Reading the interface of a minibinder on an acetyltransferase domain

A tyrosine stands on the first strand of our target, an N-acetyltransferase domain-containing protein, where a strand and a helix of a 71-residue minibinder meet around it. Every structure and every effect on binding discussed here is computed, not measured.

The target sequence: MEYELLIREAEPKDAAELVAFLNRVSLETDFTSLDGDGILLTSEEMEIFLNKQASSDNQITLLAFLNGKIAGIVNITADQRKRVRHIGDLFIVIGKRYWNNGLGSLLLEEAIEWAQASGILRRLQLTVQTRNQAAVHLYQKHGFVIEGSQERGAYIEEGKFIDVYLMGKLIG

The starting binder: MIKLYFKSYEEAMEFLEKKLYEKFDEKEAETLLKEYKKLHKKSEDRLADIISIISFAKEYGLLDKENIEIQ

Modelled complex:
């Protein structure tokens, strides 16, 4: 069996597959902010989002394709206002099949390298559930530090809340 | 962009081994390869195994950012 890994910037043509991927992942885990109802964007709305990111100098979406199918995503969003456009909000989602195989590290490294090369981003930040220690260790390995925590930062089910860490990495 | 292609799992393992011996001395390369095999046993999910190989290779600086293997 042949094996191909491709990591590249998302294009508007990827929108339908990306929506399907995020909907699938939302059913696999509650470690992300995705609800069990999936992502609320249609393929058309995702296409607009990806096109908007492609025209941005401080935002990016990178996709990992394994044998032509989306296996993971890393995304950096950023404000355009002058006082805060140097801050990137980072989001990573990996298909459960590939957890603990290093795909998160590959995508995170590519995103950090892109951000450093941007000449604009000076800080990356993210929110991660405190119970997701594998993700916390992954981020710490790549230079993120815990800057704070928020009690009841995420709702999981049946009136249960969990805490989240606020993590940041200075770059540039 | 990263693009990597292997015809088989065995080809991917041969790639990792070759790159380790190219970058590290024989004793260190042998140690790292043994460490990999101990931590990442061959599994029923070859796609996941390939990711593990590539991730390990990246961690030790064995990948060029472009054109490692281009179709």
């Amino acid at each position: 069996m042949e094996y191909e890994l491709l990591i590249r910037e998302a294009e508007p043509k990827d929108a339908a597959e990306l929506v399907a991927f995020l909907n699938r992942v939302s059913l696999e885990t509650d470690f992300t902010s995705l609800d069990g109802d999936g992502i609320l964007l249609t393929s058309e709305e995702m296409e607009i989002f990806l096109n908007k990111q492609a025209s941005s100098d401080n935002q990016i979406t990178l996709l990992a394709f394994l044998n032509g199918k989306i296996a993971g995503i890393v995304n950096i969003t950023a404000d355009q206002r002058k006082r805060v456009r140097h801050i990137g909000d980072l989001f990573i989602v990996i298909g459960k099949r590939y957890w603990n195989n290093g795909l998160g590290s590959l995508l995170l490294e590519e995103a950090i390298e892109w951000a450093q090369a941007s000449g604009i981003l000076r800080r990356l930040q993210l929110t991660v559930q405190t119970r997701n220690q594998a993700a916390v260790h992954l981020y710490q390995k790549h230079g993120f530090v815990i800057e704070g925590s928020q009690e009841r930062g995420a709702y999981i089910e049946e009136g249960k809340f969990i805490d989240v860490y606020l993590m940041g990495k200075l770059i540039g | 962009m990263i693009k990597l292609y292997f015809k088989s799992y065995e080809e991917a393992m041969e790639f990792l081994e070759k790159k380790l011996y190219e970058k590290f001395d024989e004793k260190e390369a042998e140690t790292l390869l043994k460490e990999y095999k101990k931590l990442h046993k061959k599994s029923e999910d070859r796609l996941a195994d390939i990711i593990s190989i590539i991730s390990f290779a990246k961690e030790y600086g064995l990948l060029d950012k472009e054109n490692i293997e281009i179709q």

That tyrosine is the target's Tyr3. The binder's first strand pairs with the target's Tyr3 to Ile7, backbone to backbone. Its third helix runs from the target's Tyr3 past Leu66, Asn101 and Leu106 to Glu109, Glu110 and Glu113. Each mutant carries substitutions in the binder and is compared with the working design, the best so far.

Problem. Does leucine in place of Phe6, on the first strand, leave predicted binding intact?

Solution. No, it impairs it severely. Phe6 makes a backbone hydrogen bond with the target's Tyr3, and the mutant cannot be placed reliably. Leucine has the same backbone, so that bond does not explain the loss; perhaps the ring supports the binder's fold.

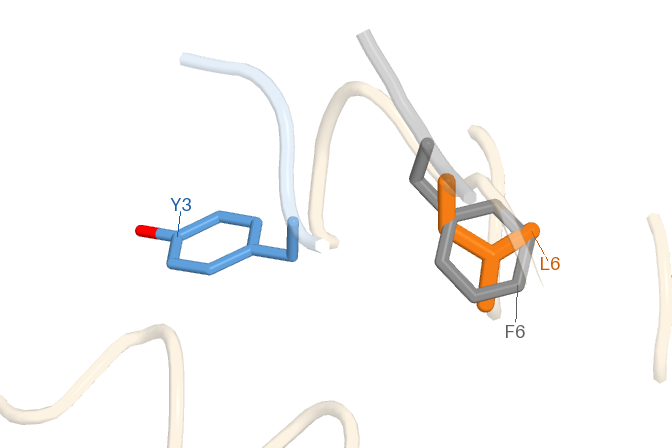
Leucine (orange, new) in place of Phe6 (gray, old), beside the target's Tyr3 (blue). In every panel, a dashed line is a polar contact in that particular model; the text counts only contacts that most of the models share.

Problem. With valine in place of the loop residue Ser8, is the binder expected to bind more or less avidly?

Solution. Far less avidly, it seems. Ser8 only grazes the target's Met1 and Tyr3, yet with valine no dependable complex emerges. Such faint contacts explain little, though a branched side chain may strain the loop.

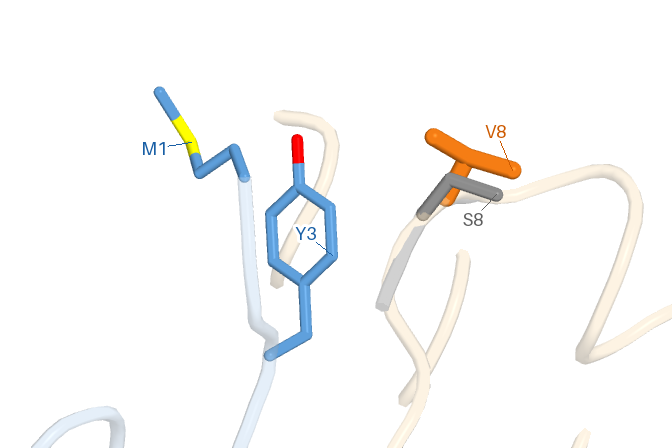
Valine in place of Ser8, with the target's Met1 and Tyr3.

Problem. Does tyrosine in place of Arg46, on the third helix, compromise modelled binding?

Solution. Yes, it does. Arg46 lies against the target's Tyr3. One might expect two rings to stack there, but the mutant's position on the target becomes uncertain.

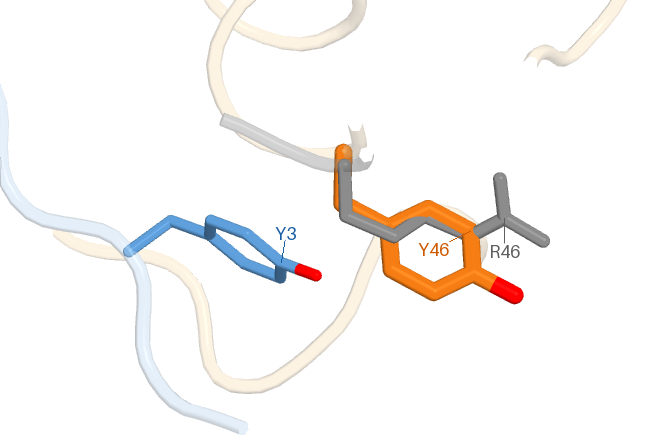
Tyrosine in place of Arg46, with the target's Tyr3.

Problem. Judge the mutant with leucine in place of Met1, aspartate in place of Ile51 and aspartate in place of Glu59: does predicted binding drop?

Solution. Yes, steeply, and no trustworthy arrangement remains. The binder's Met1 touches the target's Leu6, Glu59 forms a salt bridge with its Lys141, and Ile51 nestles among its Leu5, Leu66, Asn101 and Leu103. Burying a charge among leucines is the likeliest culprit, but the substitutions cannot be separated.

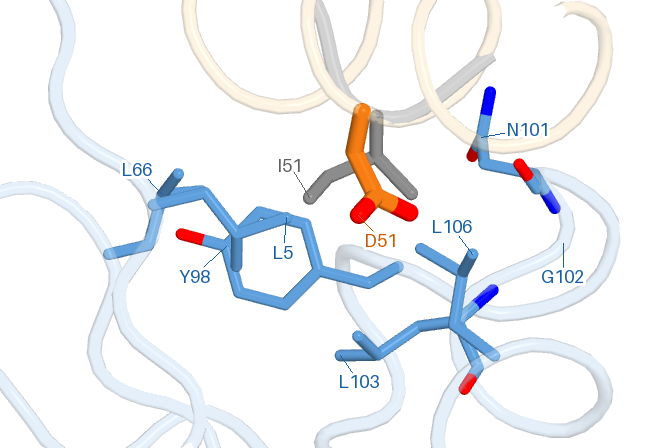
Aspartate in place of Ile51, laid onto the earlier design's pose, with the target's Leu5, Leu66, Asn101 and Leu103 among the residues drawn.

Problem. Is valine in place of Lys58, on the third helix, a predicted gain, a loss or neutral?

Solution. A loss. Lysine rests on the target's Leu106 and Glu109 and forms salt bridges with Glu110 and Glu113. Valine keeps only Leu106, which suggests that this acidic patch wants both reach and positive charge.

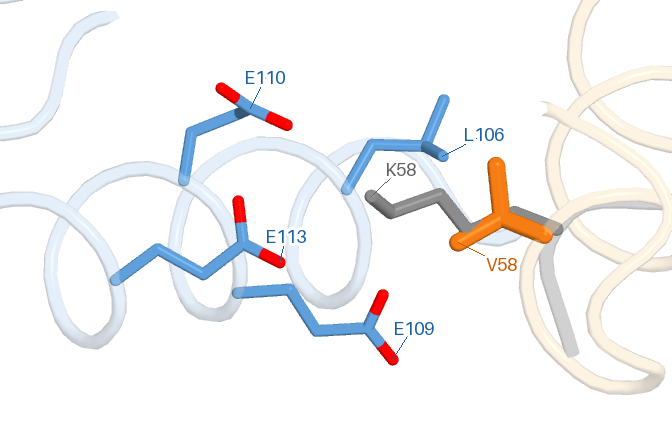
Valine in place of Lys58, with the target's Leu106, Glu109, Glu110 and Glu113.

Problem. With phenylalanine in place of Arg46, does the binder lose computed affinity?

Solution. Yes, a great deal. Arginine's contact with the target's Tyr3 again gives way to an unsettled complex. Neither ring stands in for the long, flexible, charged side chain.

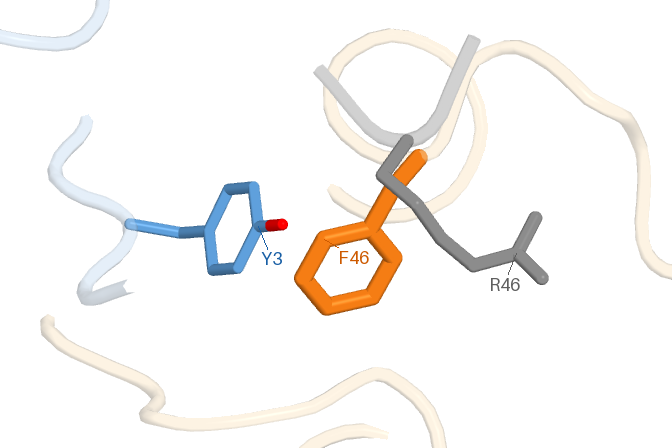
Phenylalanine in place of Arg46, with the target's Tyr3.

Problem. Does tyrosine in place of Asp45, in the loop before the third helix, leave predicted binding intact?

Solution. No, it impairs it. Aspartate forms a salt bridge with the target's Arg97. Tyrosine touches and hydrogen-bonds to both Arg97 and Tyr98, and the binder's Lys58 gains a bridge to the target's Glu109. These additions apparently do not repay the lost charge pair.

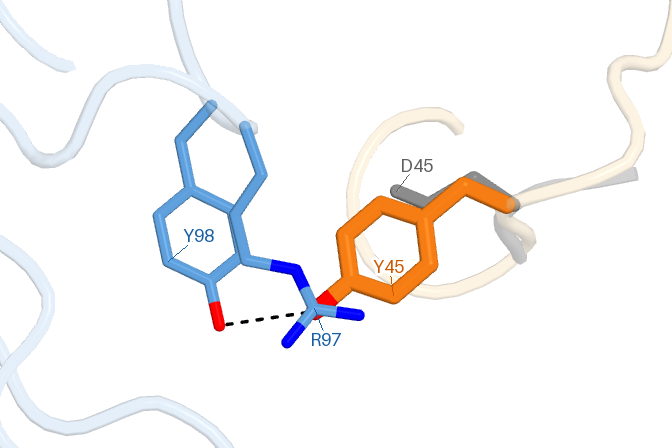
Tyrosine in place of Asp45, with the target's Arg97 and Tyr98.

Problem. With methionine in place of Ile2, on the first strand, is modelled binding more or less avid?

Solution. More avid, it seems. Both residues bond to the backbone of the target's Ile7 and lean on Ile7 and Glu110. The novelty is next door, where the binder's Lys3 gains a salt bridge with the target's Glu4, perhaps because unbranched methionine lets the strand settle differently. Met2 joins the working design.

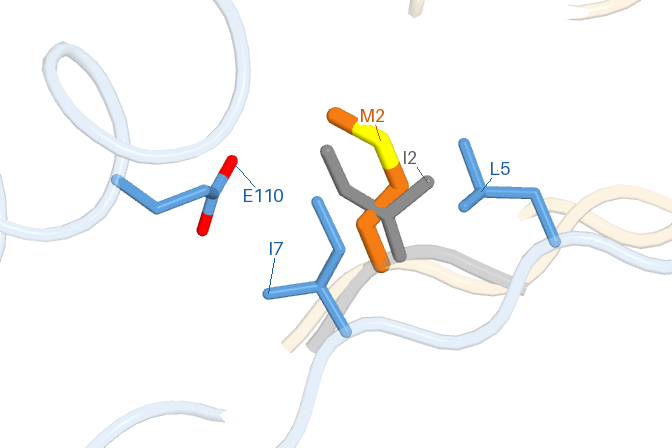
Methionine in place of Ile2, with the target's Leu5, Ile7 and Glu110.

Problem. Take valine in place of Leu4, glutamate in place of Tyr5 and alanine in place of Ser55. Do they compromise predicted binding?

Solution. No, the mutant roughly matches the working design, which stays. Val4 keeps the backbone bond to the target's Leu5, and Ala55 adds the target's Leu106 to a contact with Gly102. Glu5, however, gives up tyrosine's hydrogen bond to the target's Glu2 and brings negative charge near Glu2 and Glu4. Gains and losses may be cancelling.

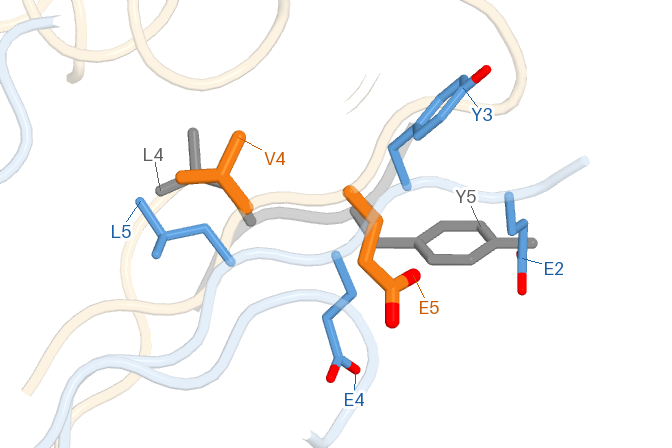
Glutamate in place of Tyr5 and valine in place of Leu4, with the target's Glu2, Tyr3, Glu4 and Leu5.

Problem. Judge leucine in place of Ala48, on the third helix: does computed binding drop?

Solution. No, it holds steady, and alanine stays. Alanine's backbone hydrogen bond to the target's Asn101 is exchanged for leucine's contacts with Tyr98 and Asn101. Meanwhile the binder's Asp45 fits less closely against the target's Arg97, and its Leu47 leaves the target's Asn67. It looks like an even trade.

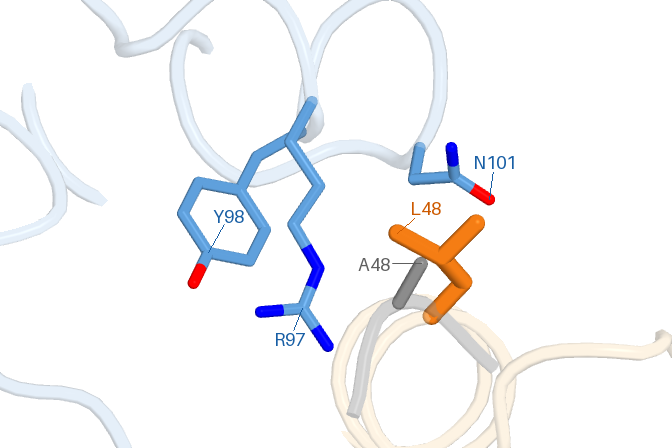
Leucine in place of Ala48, with the target's Arg97, Tyr98 and Asn101.

Problem. Label lysine in place of Arg46 a predicted gain, a loss or neutral.

Solution. A loss. Lysine still touches the target's Tyr3, but the binder's Asp45 and Leu47 loosen from the target's Arg97 and Asn67, respectively. Since neither a ring nor charge alone suffices, arginine's flat, charged guanidinium group is probably what suits this spot.

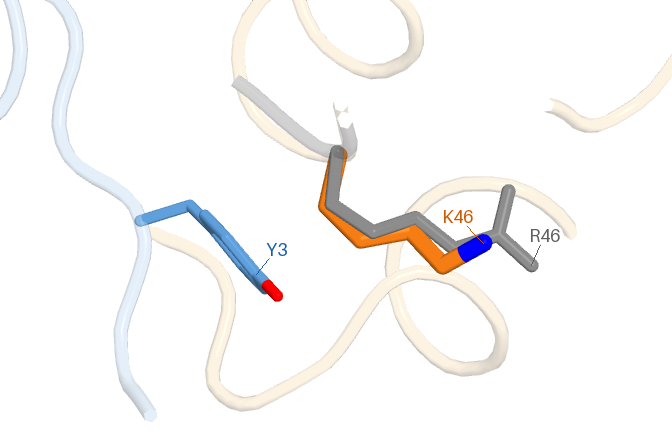
Lysine in place of Arg46, with the target's Tyr3.

Problem. With threonine in place of Ile50, on the third helix, does the binder lose modelled affinity?

Solution. Yes, affinity is lost. Both side chains meet the target's Tyr3. The binder's Leu47 trades the target's Asn67 for Tyr98, and its Ser55 gains a hydrogen bond to the target's Gly102 backbone. Even so, a polar hydroxyl seems a poorer neighbor for the ring than hydrocarbon.

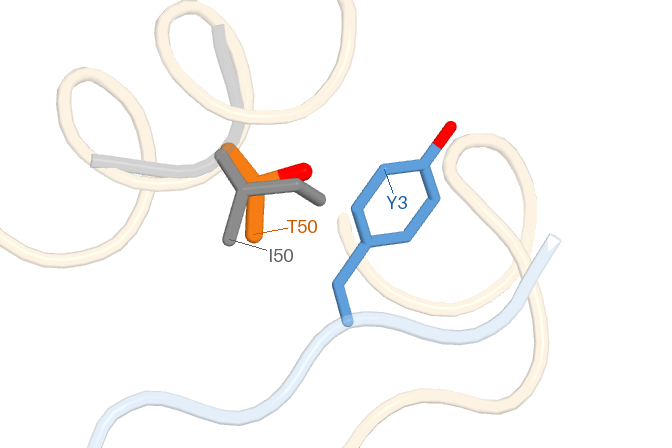
Threonine in place of Ile50, with the target's Tyr3.

Problem. Does valine in place of Leu4, on its own, leave predicted binding intact?

Solution. Yes, and it improves it. The backbone bond to the target's Leu5 persists, and the binder's Lys58 actually loses its bridge to the target's Glu113, so the contacts offer no explanation. Valine's preference for strands might. Val4 is carried forward, and we can infer that Glu5 and Ala55, taken together, masked its benefit earlier.

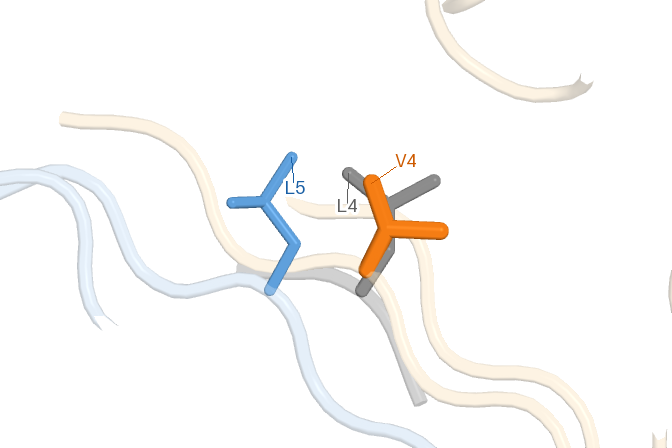
Valine in place of Leu4, with the target's Leu5.

Problem. With isoleucine in place of Tyr5, valine in place of Ile51 and arginine in place of Lys58, is binding expected to be more or less avid?

Solution. More avid, it seems. Ile5 gives up the hydrogen bond to the target's Glu2 but lies against Glu2 and Glu4. Val51 keeps the target's Leu66, Asn101 and Leu103. Arg58 bridges to the target's Glu113 as well as Glu109 and Glu110, and the binder's Leu47 picks up the target's Tyr98. No single substitution can claim the credit, and all three enter the working design.

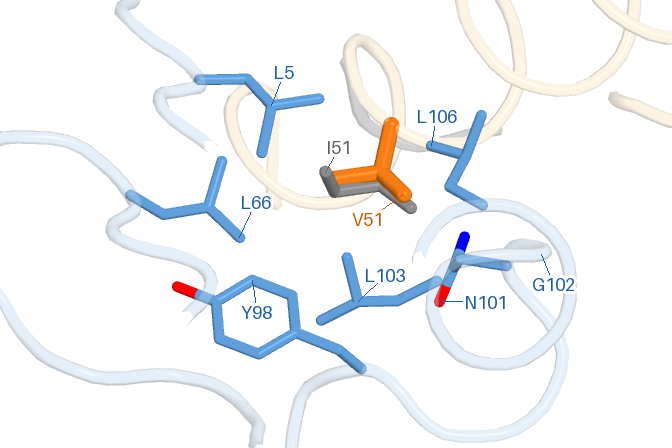
Valine in place of Ile51, with the target's Leu5, Leu66, Asn101 and Leu103 among the residues drawn.

Problem. Does valine in place of Ile50 compromise computed binding?

Solution. No, it matches the working design, which keeps isoleucine. Valine still meets the target's Tyr3, although the binder's Leu47 slips off the target's Arg97. Valine has nearly threonine's shape, so polarity rather than size probably accounts for threonine's result.

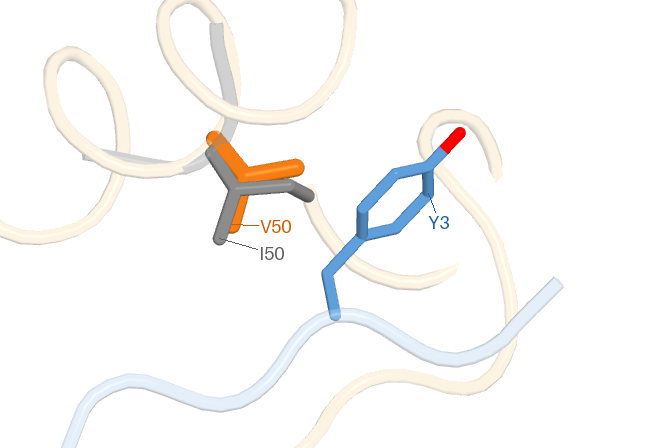
Valine in place of Ile50, with the target's Tyr3.

Problem. Judge leucine in place of Ala48 in the present working design: does predicted binding drop?

Solution. Yes, it drops. Alanine now touches the target's Tyr98 already, besides bonding to Asn101. Leucine contacts both but loses the hydrogen bond, and the binder's Leu47 parts from the target's Arg97 and Tyr98. The once neutral substitution apparently has less to add here and more to disturb.

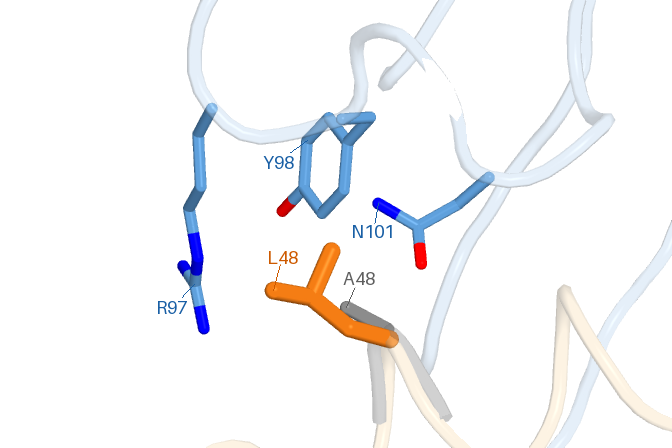
Leucine in place of Ala48, with the target's Arg97, Tyr98 and Asn101.

Problem. Is tyrosine in place of the loop residue Ile68 a modelled gain, a loss or neutral?

Solution. Neutral, and it is not kept. Isoleucine has no lasting contact with the target, and tyrosine merely brushes the target's Glu110, presumably too lightly to matter.

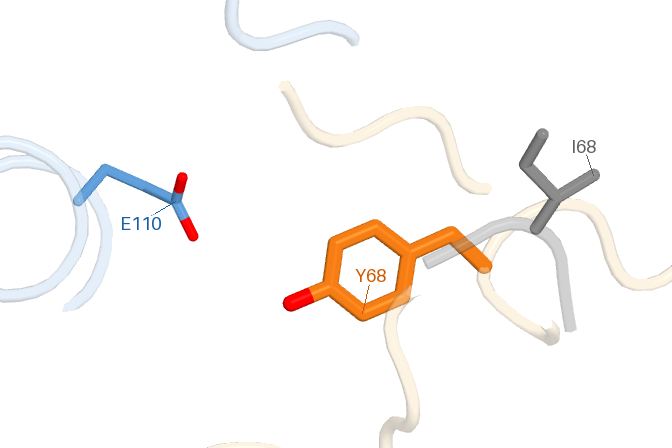
Tyrosine in place of Ile68, with the target's Glu110.

Problem. With tryptophan in place of Ser8, methionine in place of Ala48 and lysine in place of Arg58, does the binder lose predicted affinity?

Solution. Yes, heavily. Trp8, like serine, only skims the target's Met1 and Tyr3. Met48 touches the target's Tyr98 and Asn101 without alanine's hydrogen bond, and the binder's Leu47 again leaves Arg97 and Tyr98. Lys58 lacks arginine's bridge to the target's Glu109. Any of the three may contribute.

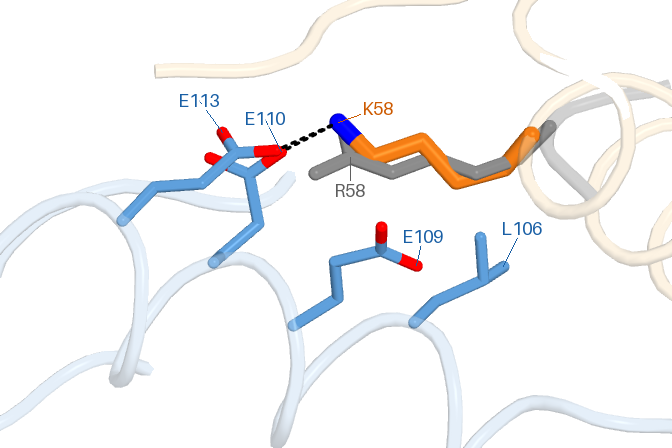
Lysine in place of Arg58, with the target's Leu106, Glu109, Glu110 and Glu113.

The best design overall carries Met2, Val4, Ile5, Val51 and Arg58. It is predicted to bind far better than the start, and its interface is modelled with confidence.

Its sequence: MMKVIFKSYEEAMEFLEKKLYEKFDEKEAETLLKEYKKLHKKSEDRLADIVSIISFAREYGLLDKENIEIQ

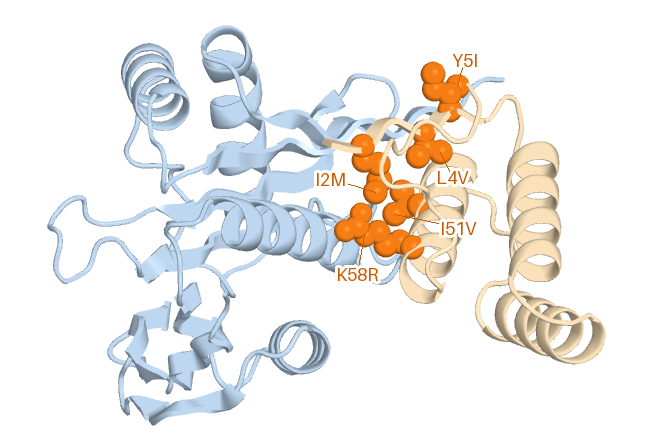
The final complex, with the target pale blue, the binder pale orange and the side chains that differ from the start as orange spheres.

What, then, does this target want? The predictions favor a binder strand paired with the target's Tyr3, Leu5 and Ile7, with methionine at position 2, valine at 4, phenylalanine at 6 and serine retained at 8. Against the target's Tyr3 they favor arginine at 46 and isoleucine or valine at 50. Binder positions 47, 51 and 54 supply nonpolar side chains for the target's leucines, while a small residue at 48, along with Ser52, meets its Asn101. Charges should be complementary: the binder's Asp45 for the target's Arg97, a long basic residue at 58 for its glutamates, and Glu59, never tested alone, for its Lys141.

The predictions disfavor rings or lysine at 46, a hydroxyl at 50, bulk at 48 in the best design, and uncharged replacements at 45 or 58. Acids at 51 or 5 are suspect too, although they appear only alongside other substitutions.